# Reading a minibinder interface, one substitution at a time

The target is a BP74 N-terminal domain-containing protein from Rhodothermus.

Target sequence: MMRPTQRLPVEFLSNPAKIRLLTGVLLLLGLGACAGESPPEPRTFLFVHTATGALFRAQTSLPAVIAQAEAELDRPFSERRLFPIGPIARGDGGHNAPWSWHFVPDRWELVEVSIEVCDATPAYVEAHLDYFVDTLGSYCPWGARLVRSAEEARAELTP

Starting minibinder: MTKEEKELLLIKEFFKILEKIMKKNKNEKKRKEQIDIAIDLFSDRLGFDPETMKKLADAFIDAFKKGIPFSLDLVIAIIKKVLN

Structure prediction before any mutation:
């Protein structure tokens, strides 16, 4: 057995049509699997910043966050405690007009507490986008709460 | 968490933000704008007056410019120098 240098596999590789056919079949099976996994439908949730009355929206396709938000909305407003935390990007993201920022979809979560120093009003973030987007990379409005509508926000915040 | 442990954690986080500001920005005007925002946010959470926050920031920035690496020992040394 002299050699292989090489290489008995070399003779199998000398038939590129068979190699390409096997590779093509595997790729097609992989594409079929990918095509079967459509992304979840995005949901947009409304928040009110309770100290200022400012409204903003955050979008997610994450089932766990959607379930958490829906459970929170089913609670009386006075019992809601969750606020969003995550990175923000410039622009309204197609869901957060009229703000020039938006929570990055699928990268924010709902929490009751945070030790990060990322709390600010929506207006403060709007005035300091370079800090929150580029330097800090996070926003965590401790005073924000889920609401079903602007009408609920107004009714719940009126003294 | 004790008050002292919370203060140490928050001052350490403040210095981490200052390090980011210094690394991302070479323009001194941009650096100052960003540092002033960090001072505003952290002074509120720490309950320190702006002058104390500025002394903490200046001490850290001086160490950064001298090439002293970030460490807990540096944080403690600055706290001792500024807060006694």
């Amino acid at each position: 057995m002299m050699r292989p240098t090489q290489r008995l596999p070399v003779e199998f590789l000398s038939n590129p049509a068979k190699i390409r056919l096997l590779t093509g079949v595997l790729l097609l099976l992989g594409l079929g699997a990918c095509a079967g996994e459509s992304p979840p439908e995005p949901r947009t949730f409304l928040f009110v910043h309770t100290a200022t009355g400012a409204l903003f929206r955050a979008q997610t396709s994450l089932p766990a966050v959607i379930a958490q938000a829906e459970a929170e909305l089913d609670r009386p407003f006075s019992e809601r405690r969750l606020f969003p935390i995550g990175p923000i990007a410039r622009g309204d993201g197609g869901h957060n007009a009229p703000w020039s920022w938006h929570f990055v979809p699928d990268r924010w979560e709902l929490v009751e507490v945070s030790i990060e120093v990322c709390d600010a009003t929506p207006a403060y973030v709007e005035a300091h986008l370079d800090y929150f987007v580029d330097t800090l990379g996070s926003y965590c409005p401790w005073g924000a709460r889920l609401v079903r509508s602007a009408e609920e926000a107004r009714a719940e915040l009126t003294p | 968490m004790t008050k002292e442990e919370k203060e140490l954690l928050l001052i350490k986080e403040f210095f981490k933000i200052l390090e980011k500001i210094m690394k991302k920005n070479k323009n001194e005007k941009k650096r100052k704008e960003q540092i002033d925002i960090a001072i505003d946010l952290f002074s509120d959470r720490l309950g320190f007056d702006p002058e104390t926050m500025k002394k903490l920031a200046d001490a850290f920035i001086d160490a950064f410019k001298k090439g002293i690496p970030f460490s807990l020992d540096l944080v403690i040394a600055i706290i001792k120098k500024v807060l006694n």

Every structure and binding outcome here is a computer prediction, and none has been measured.

## The binder's first two helices

Q: In the first trial, does F42H give stronger predicted binding than the starting design?

A: No, predicted binding weakens. The binder's F42, in helix 2, rests against V117 in a target loop. Histidine still reaches V117, but the binder shifts on the target, and its R45 picks up the target's I115. A smaller, more polar ring is probably a poorer partner for valine's hydrocarbon side chain. The starting design remains the current lead.

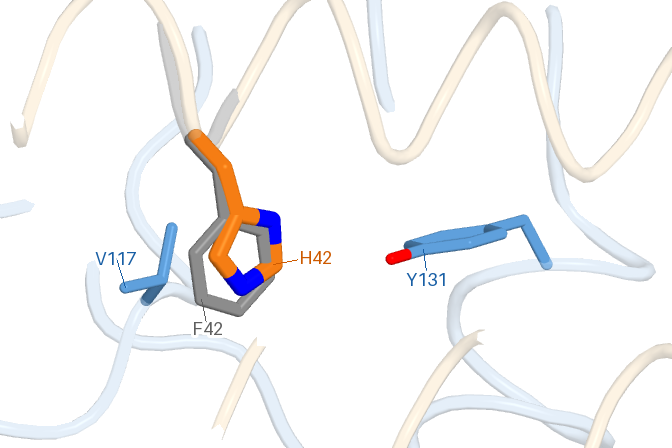
F42H beside the target's V117 and Y131, with the old binder laid onto the new pose, the old side chain gray, the new one orange and target residues blue. Dashes in these pictures mark polar contacts in a single prediction; the discussion ignores those that don't recur across predictions.

Q: What is the predicted outcome of I21D, in helix 1?

A: A large reduction. Isoleucine packs against the target's T135, whereas aspartate hardly grazes it. The binder's I17 also loses the target's Y131, and new contacts from binder residues K30 and Q34 do not compensate. A short, charged side chain seems unable to replace this nonpolar packing.

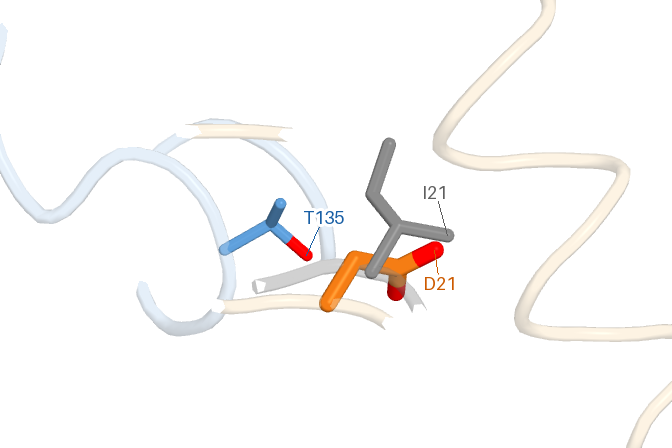
I21D with the target's T135.

Q: Is I37N+A38I predicted to be harmful or helpful?

A: Very harmful, apparently. In helix 2, the binder's I37 nestles against the target's Y124, H128 and Y131, while A38 lies against Y131. With both replaced, the binder can no longer be placed reliably. Asparagine may be too polar for those rings, or isoleucine too large for alanine's space, but this trial cannot separate the two.

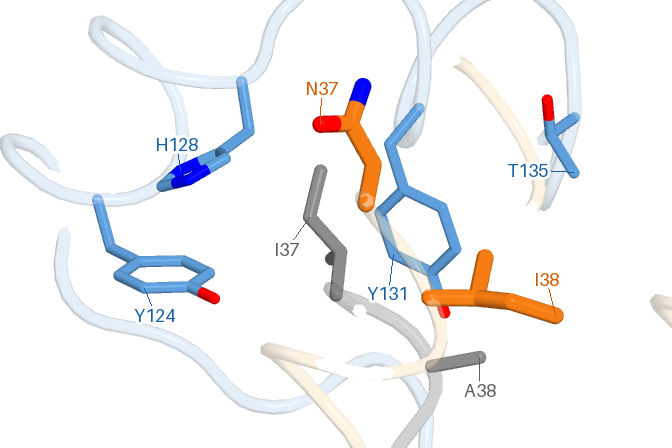
I37N+A38I with the target's Y124, H128, Y131 and T135.

Q: Does K20Y+R45W favour or disfavour binding in the prediction?

A: It strongly disfavours it. K20, in helix 1, only brushes the target's T135 and L136. R45, in helix 2, hydrogen-bonds to the backbone of the target's E116 and lies against V117 and W142. The variant has no dependable docked position. Tryptophan lacks arginine's flexible reach and charged tip, making R45W the likelier culprit, though neither substitution is tested alone.

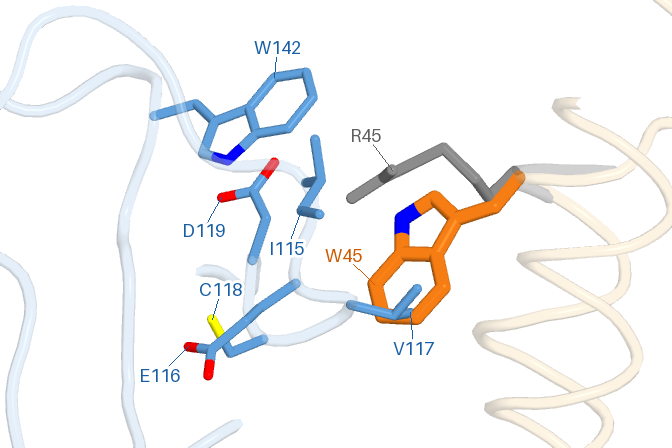
R45W near the target's E116, V117 and W142, with the variant laid onto the earlier design's pose.

Q: Should we expect I37W to bind more tightly than the current lead?

A: No, predicted binding is much weaker. Tryptophan might look like a natural partner for the target's Y124, H128 and Y131, yet how the binder sits becomes uncertain. The space that isoleucine fills among these rings may simply be too small for it.

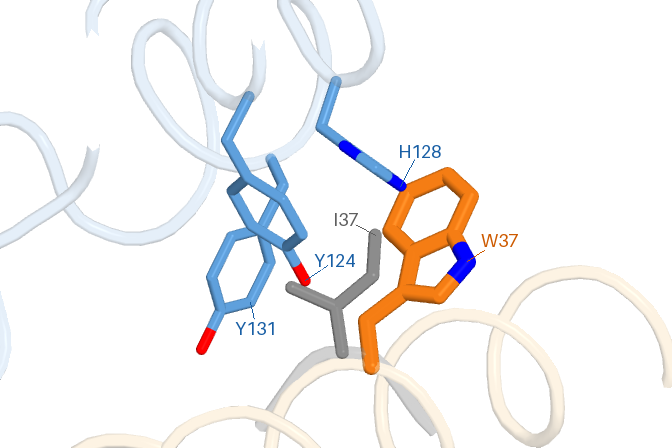
I37W with the target's Y124, H128 and Y131.

Q: What does I21S do to predicted binding?

A: It reduces it sharply. Like aspartate, serine keeps only a faint contact with the target's T135, and gains elsewhere (the binder's I17 on the target's L136, and R45 on I115) fall short. Since serine is uncharged, the shared problem is probably the loss of isoleucine's nonpolar bulk.

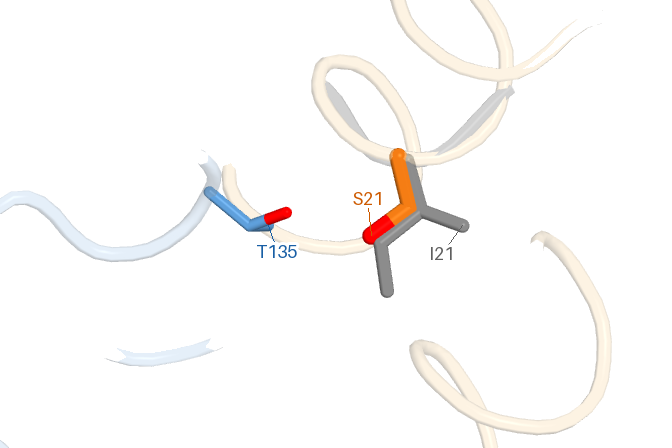
I21S with the target's T135.

Q: Is L10F+I37L expected to hurt or help?

A: It appears to hurt badly. L10, in helix 1, scarcely meets the target's V117, while I37 sits among Y124, H128 and Y131. No trustworthy complex emerges for the pair. Leucine has isoleucine's size but branches differently, so it could fit those rings poorly. The added bulk at position 10 could equally be responsible.

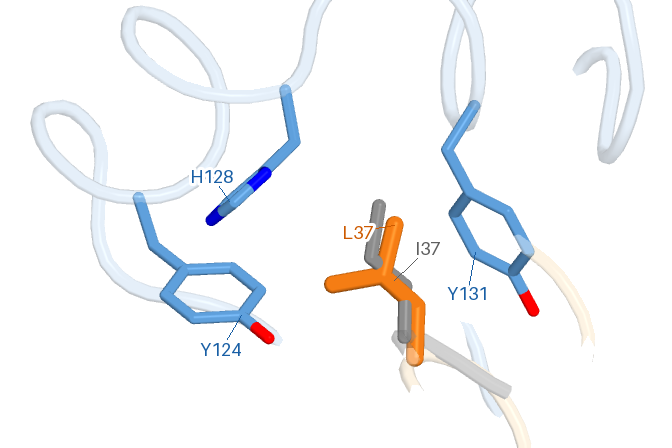
I37L with the target's Y124, H128 and Y131.

## The rim of the interface and beyond

Q: Does the prediction favour or disfavour K24R?

A: Neither, it seems. At the end of helix 1, lysine just skims the target's D134. Arginine makes fuller contact with it, and the binder shifts. Both side chains are long and positive, which may be why the added contact brings no clear gain. The current lead keeps K24.

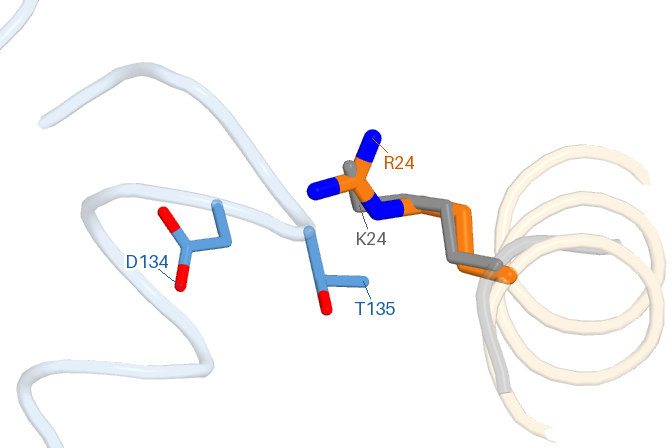
K24R with the target's D134 and T135.

Q: Does K81E strengthen predicted binding?

A: No, it roughly matches the current lead. Position 81 is in helix 4, and neither side chain has a lasting contact with the target, which probably explains why reversing the charge is tolerated. Elsewhere, the binder's K30 meets the target's D130 and R45 hydrogen-bonds to the S114 backbone, without evident benefit. K81E is not kept.

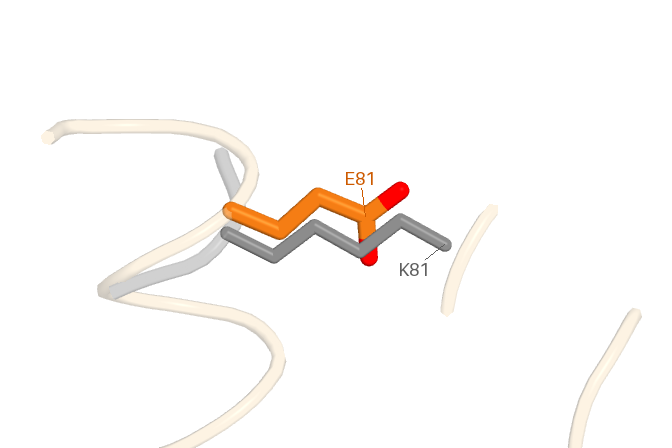
K81E, with no target residue close enough to be drawn.

Q: What outcome is computed for L10D?

A: A large reduction. Leucine has only a glancing contact with the target's V117, yet aspartate leaves the binder with no well-defined placement. That contact alone hardly explains the result. Leucine may help hold the binder's own helices together, or the new negative charge may sit badly near the target's E116.

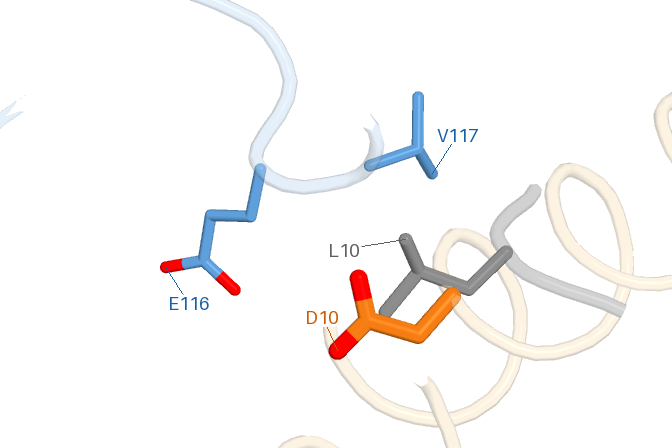
L10D with the target's E116 and V117.

## Along helix 2

Q: Is I37F harmful or helpful to modelled binding?

A: Very harmful, apparently. Isoleucine's packing against the target's Y124, H128 and Y131 gives way to an uncertain docking. Phenylalanine is smaller than tryptophan and fully nonpolar, so this site seems to care about shape as well as hydrophobicity. That would also fit the paired trials containing I37N and I37L.

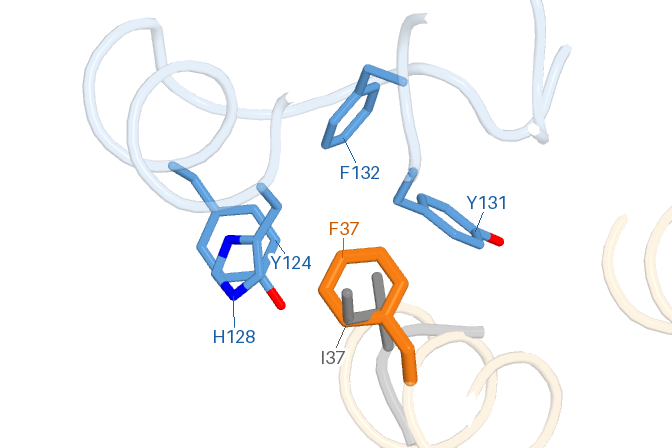
I37F with the target's Y124, H128, Y131 and F132.

Q: Is L41F predicted to favour binding or disfavour it?

A: It disfavours it heavily. One helical turn beyond I37, the binder's L41 presses against the target's Y131 and F132. With phenylalanine there, no convincing arrangement of the proteins is found. A broad, rigid ring probably crowds a space that leucine fills comfortably.

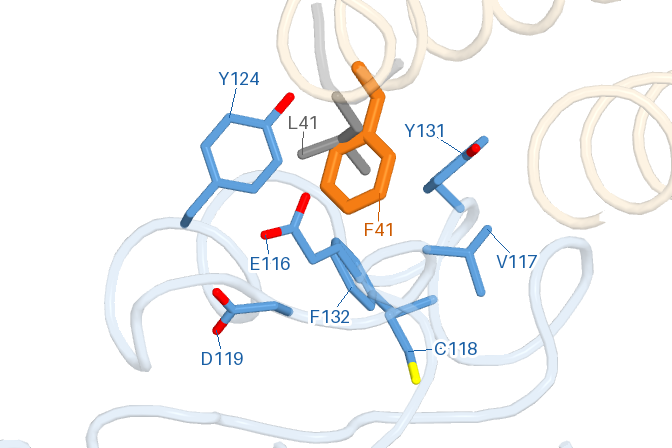
L41F with nearby target residues, including V117, Y124, Y131 and F132.

Q: Does D44K bring stronger predicted binding than the current lead?

A: Yes, stronger binding is predicted. Neither aspartate nor lysine at this position stays in touch with the target. The changes lie elsewhere: the binder's I17 gains the target's L136, and R45 hydrogen-bonds to the S114 backbone.

Both contacts have appeared in trials that brought no improvement, so they do not fully explain this one. Swapping a negative charge for a positive one may suit the target's acidic loop, which carries E116 and D119. D44K is carried forward in the new current lead.

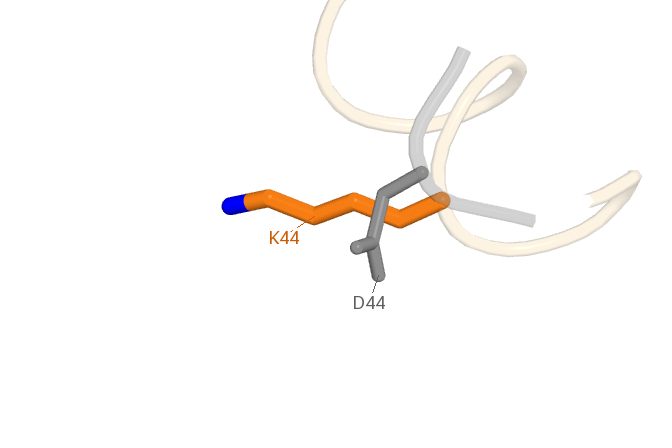
D44K, with no target residue close enough to be drawn.

Q: What is the expected binding outcome of A38E?

A: A steep reduction. The binder's alanine lies directly against the target's Y131, and with glutamate the docking becomes unreliable. A methyl group may be about all that fits, and burying a charge would add to the cost. A lack of room would also be consistent with the earlier pair containing A38I.

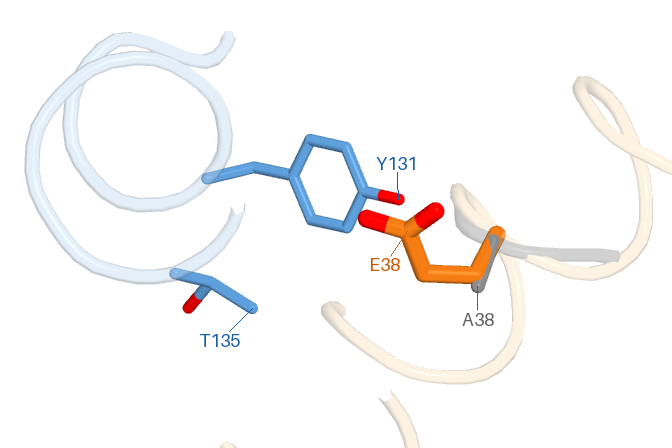
A38E near the target's Y131 and T135, with the variant laid onto the earlier design's pose.

## Facing the target's helix

Q: Does I17S look harmful or helpful in the prediction?

A: Very harmful. In the current lead, this helix 1 isoleucine packs against the target's Y131 and L136, both of which serine can only just reach. The binder's K20 also loses its packing and backbone hydrogen bond with the target's T135, and R45 loses its bond to S114. Isoleucine's nonpolar bulk appears to help seat the wider interface.

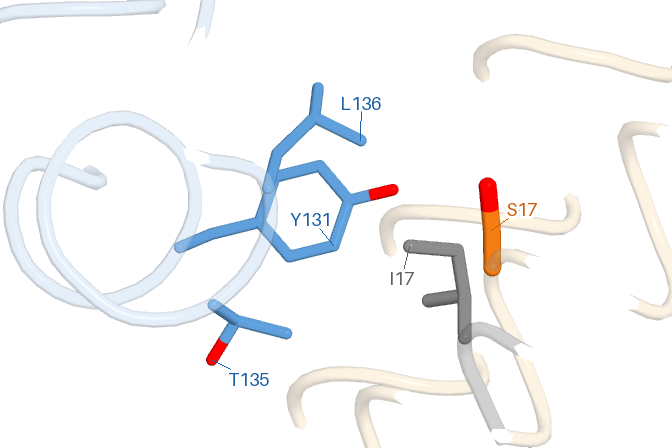
I17S with the target's Y131, T135 and L136.

Q: Does N25Y+Q34E favour or disfavour predicted binding?

A: It favours it. N25, in a binder loop, has no regular target partner, and tyrosine there lightly brushes the target's D130, D134 and T135. In helix 2, E34 retains glutamine's packing on the target's Y131 and hydrogen bond to T135, and adds a hydrogen bond to the Y131 backbone. The binder's K30 also comes to rest against D130.

Glutamate is nearly the same shape as glutamine, which may let it preserve the fit while changing the polar contacts. Neither substitution is tested alone, so the credit stays with the pair, and both join D44K in the current lead.

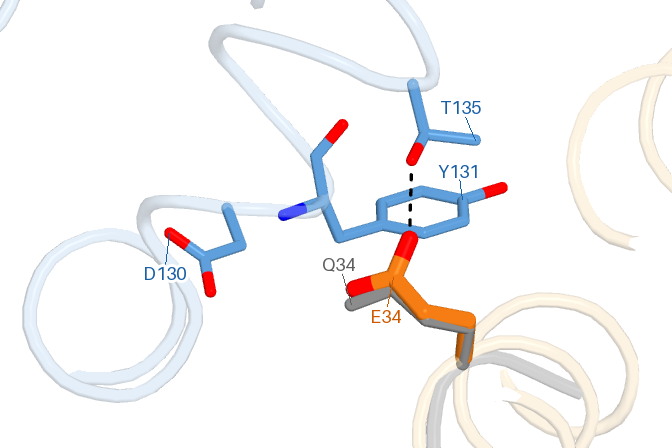
Q34E with the target's D130, Y131 and T135.

Q: Is E13V+L41F predicted to bind more strongly than the current lead?

A: No, predicted binding falls a long way. E13, in helix 1, has no consistent contact with the target, while L41 now packs against the target's Y124 as well as Y131 and F132. The variant cannot be docked with confidence. L41F alone did the same to the starting design, so crowding by phenylalanine is the likely cause, and the effect of E13V remains unknown.

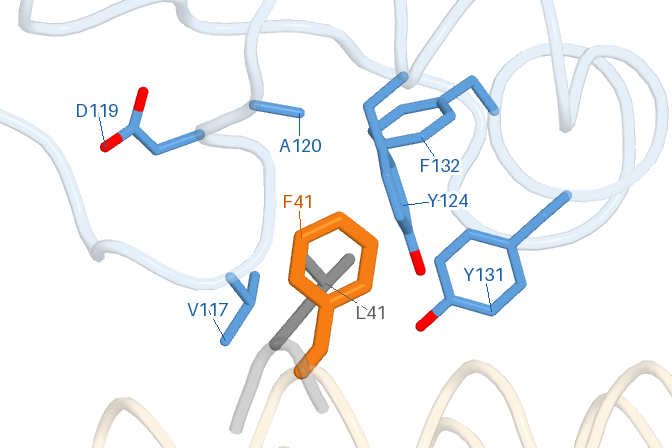
L41F with nearby target residues, including V117, Y124, Y131 and F132.

## What this target wants from a binder

The best design overall carries N25Y+Q34E+D44K. It is predicted to bind far better than the starting design, with a confidently modelled interface.

Final minibinder: MTKEEKELLLIKEFFKILEKIMKKYKNEKKRKEEIDIAIDLFSKRLGFDPETMKKLADAFIDAFKKGIPFSLDLVIAIIKKVLN

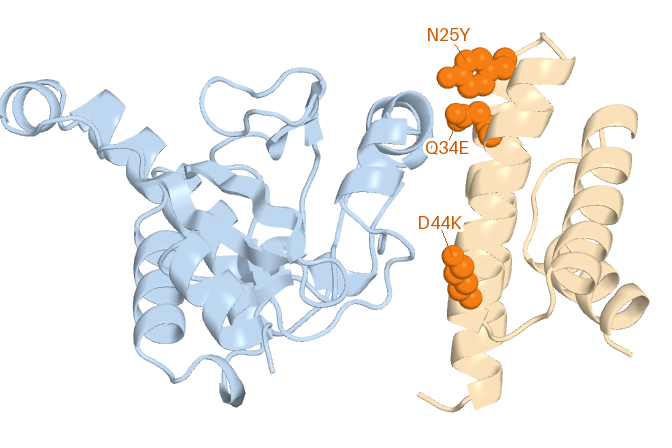
The whole final complex, with the target pale blue, the binder pale orange and the side chains that differ from the start as orange spheres.

The predictions favour compact, nonpolar side chains around the target's Y131. The binder's I37, A38 and L41 all meet this ring, with I37 also reaching Y124 and H128, and L41 reaching Y124 and F132. On helix 1, they favour the bulk of isoleucine at positions 17 and 21, covering the target's Y131, L136 and T135.

Polar contacts surround this centre. The binder's E34 hydrogen-bonds to the target's Y131 backbone and T135, and K20 to the T135 backbone. Binder K30 forms a salt bridge with the target's D130, and binder D40 hydrogen-bonds to Y124, although neither position was varied.

At the target's loop, the predictions prefer phenylalanine to histidine at binder position 42, against V117. The long, positive R45 hydrogen-bonds to the backbone of the target's S114, I115 and E116 while lying against I115, V117 and W142, and the binder's K6 and L9 also cover I115. Away from close contact, lysine is favoured over aspartate at position 44, and Y25 is supported only together with E34.

The predictions argue against aromatic rings at binder positions 37 and 41, a large or charged side chain at 38, short polar residues at 17 and 21, and aspartate at 10. They favour preserving the snug aliphatic centre and seeking gains around its edges.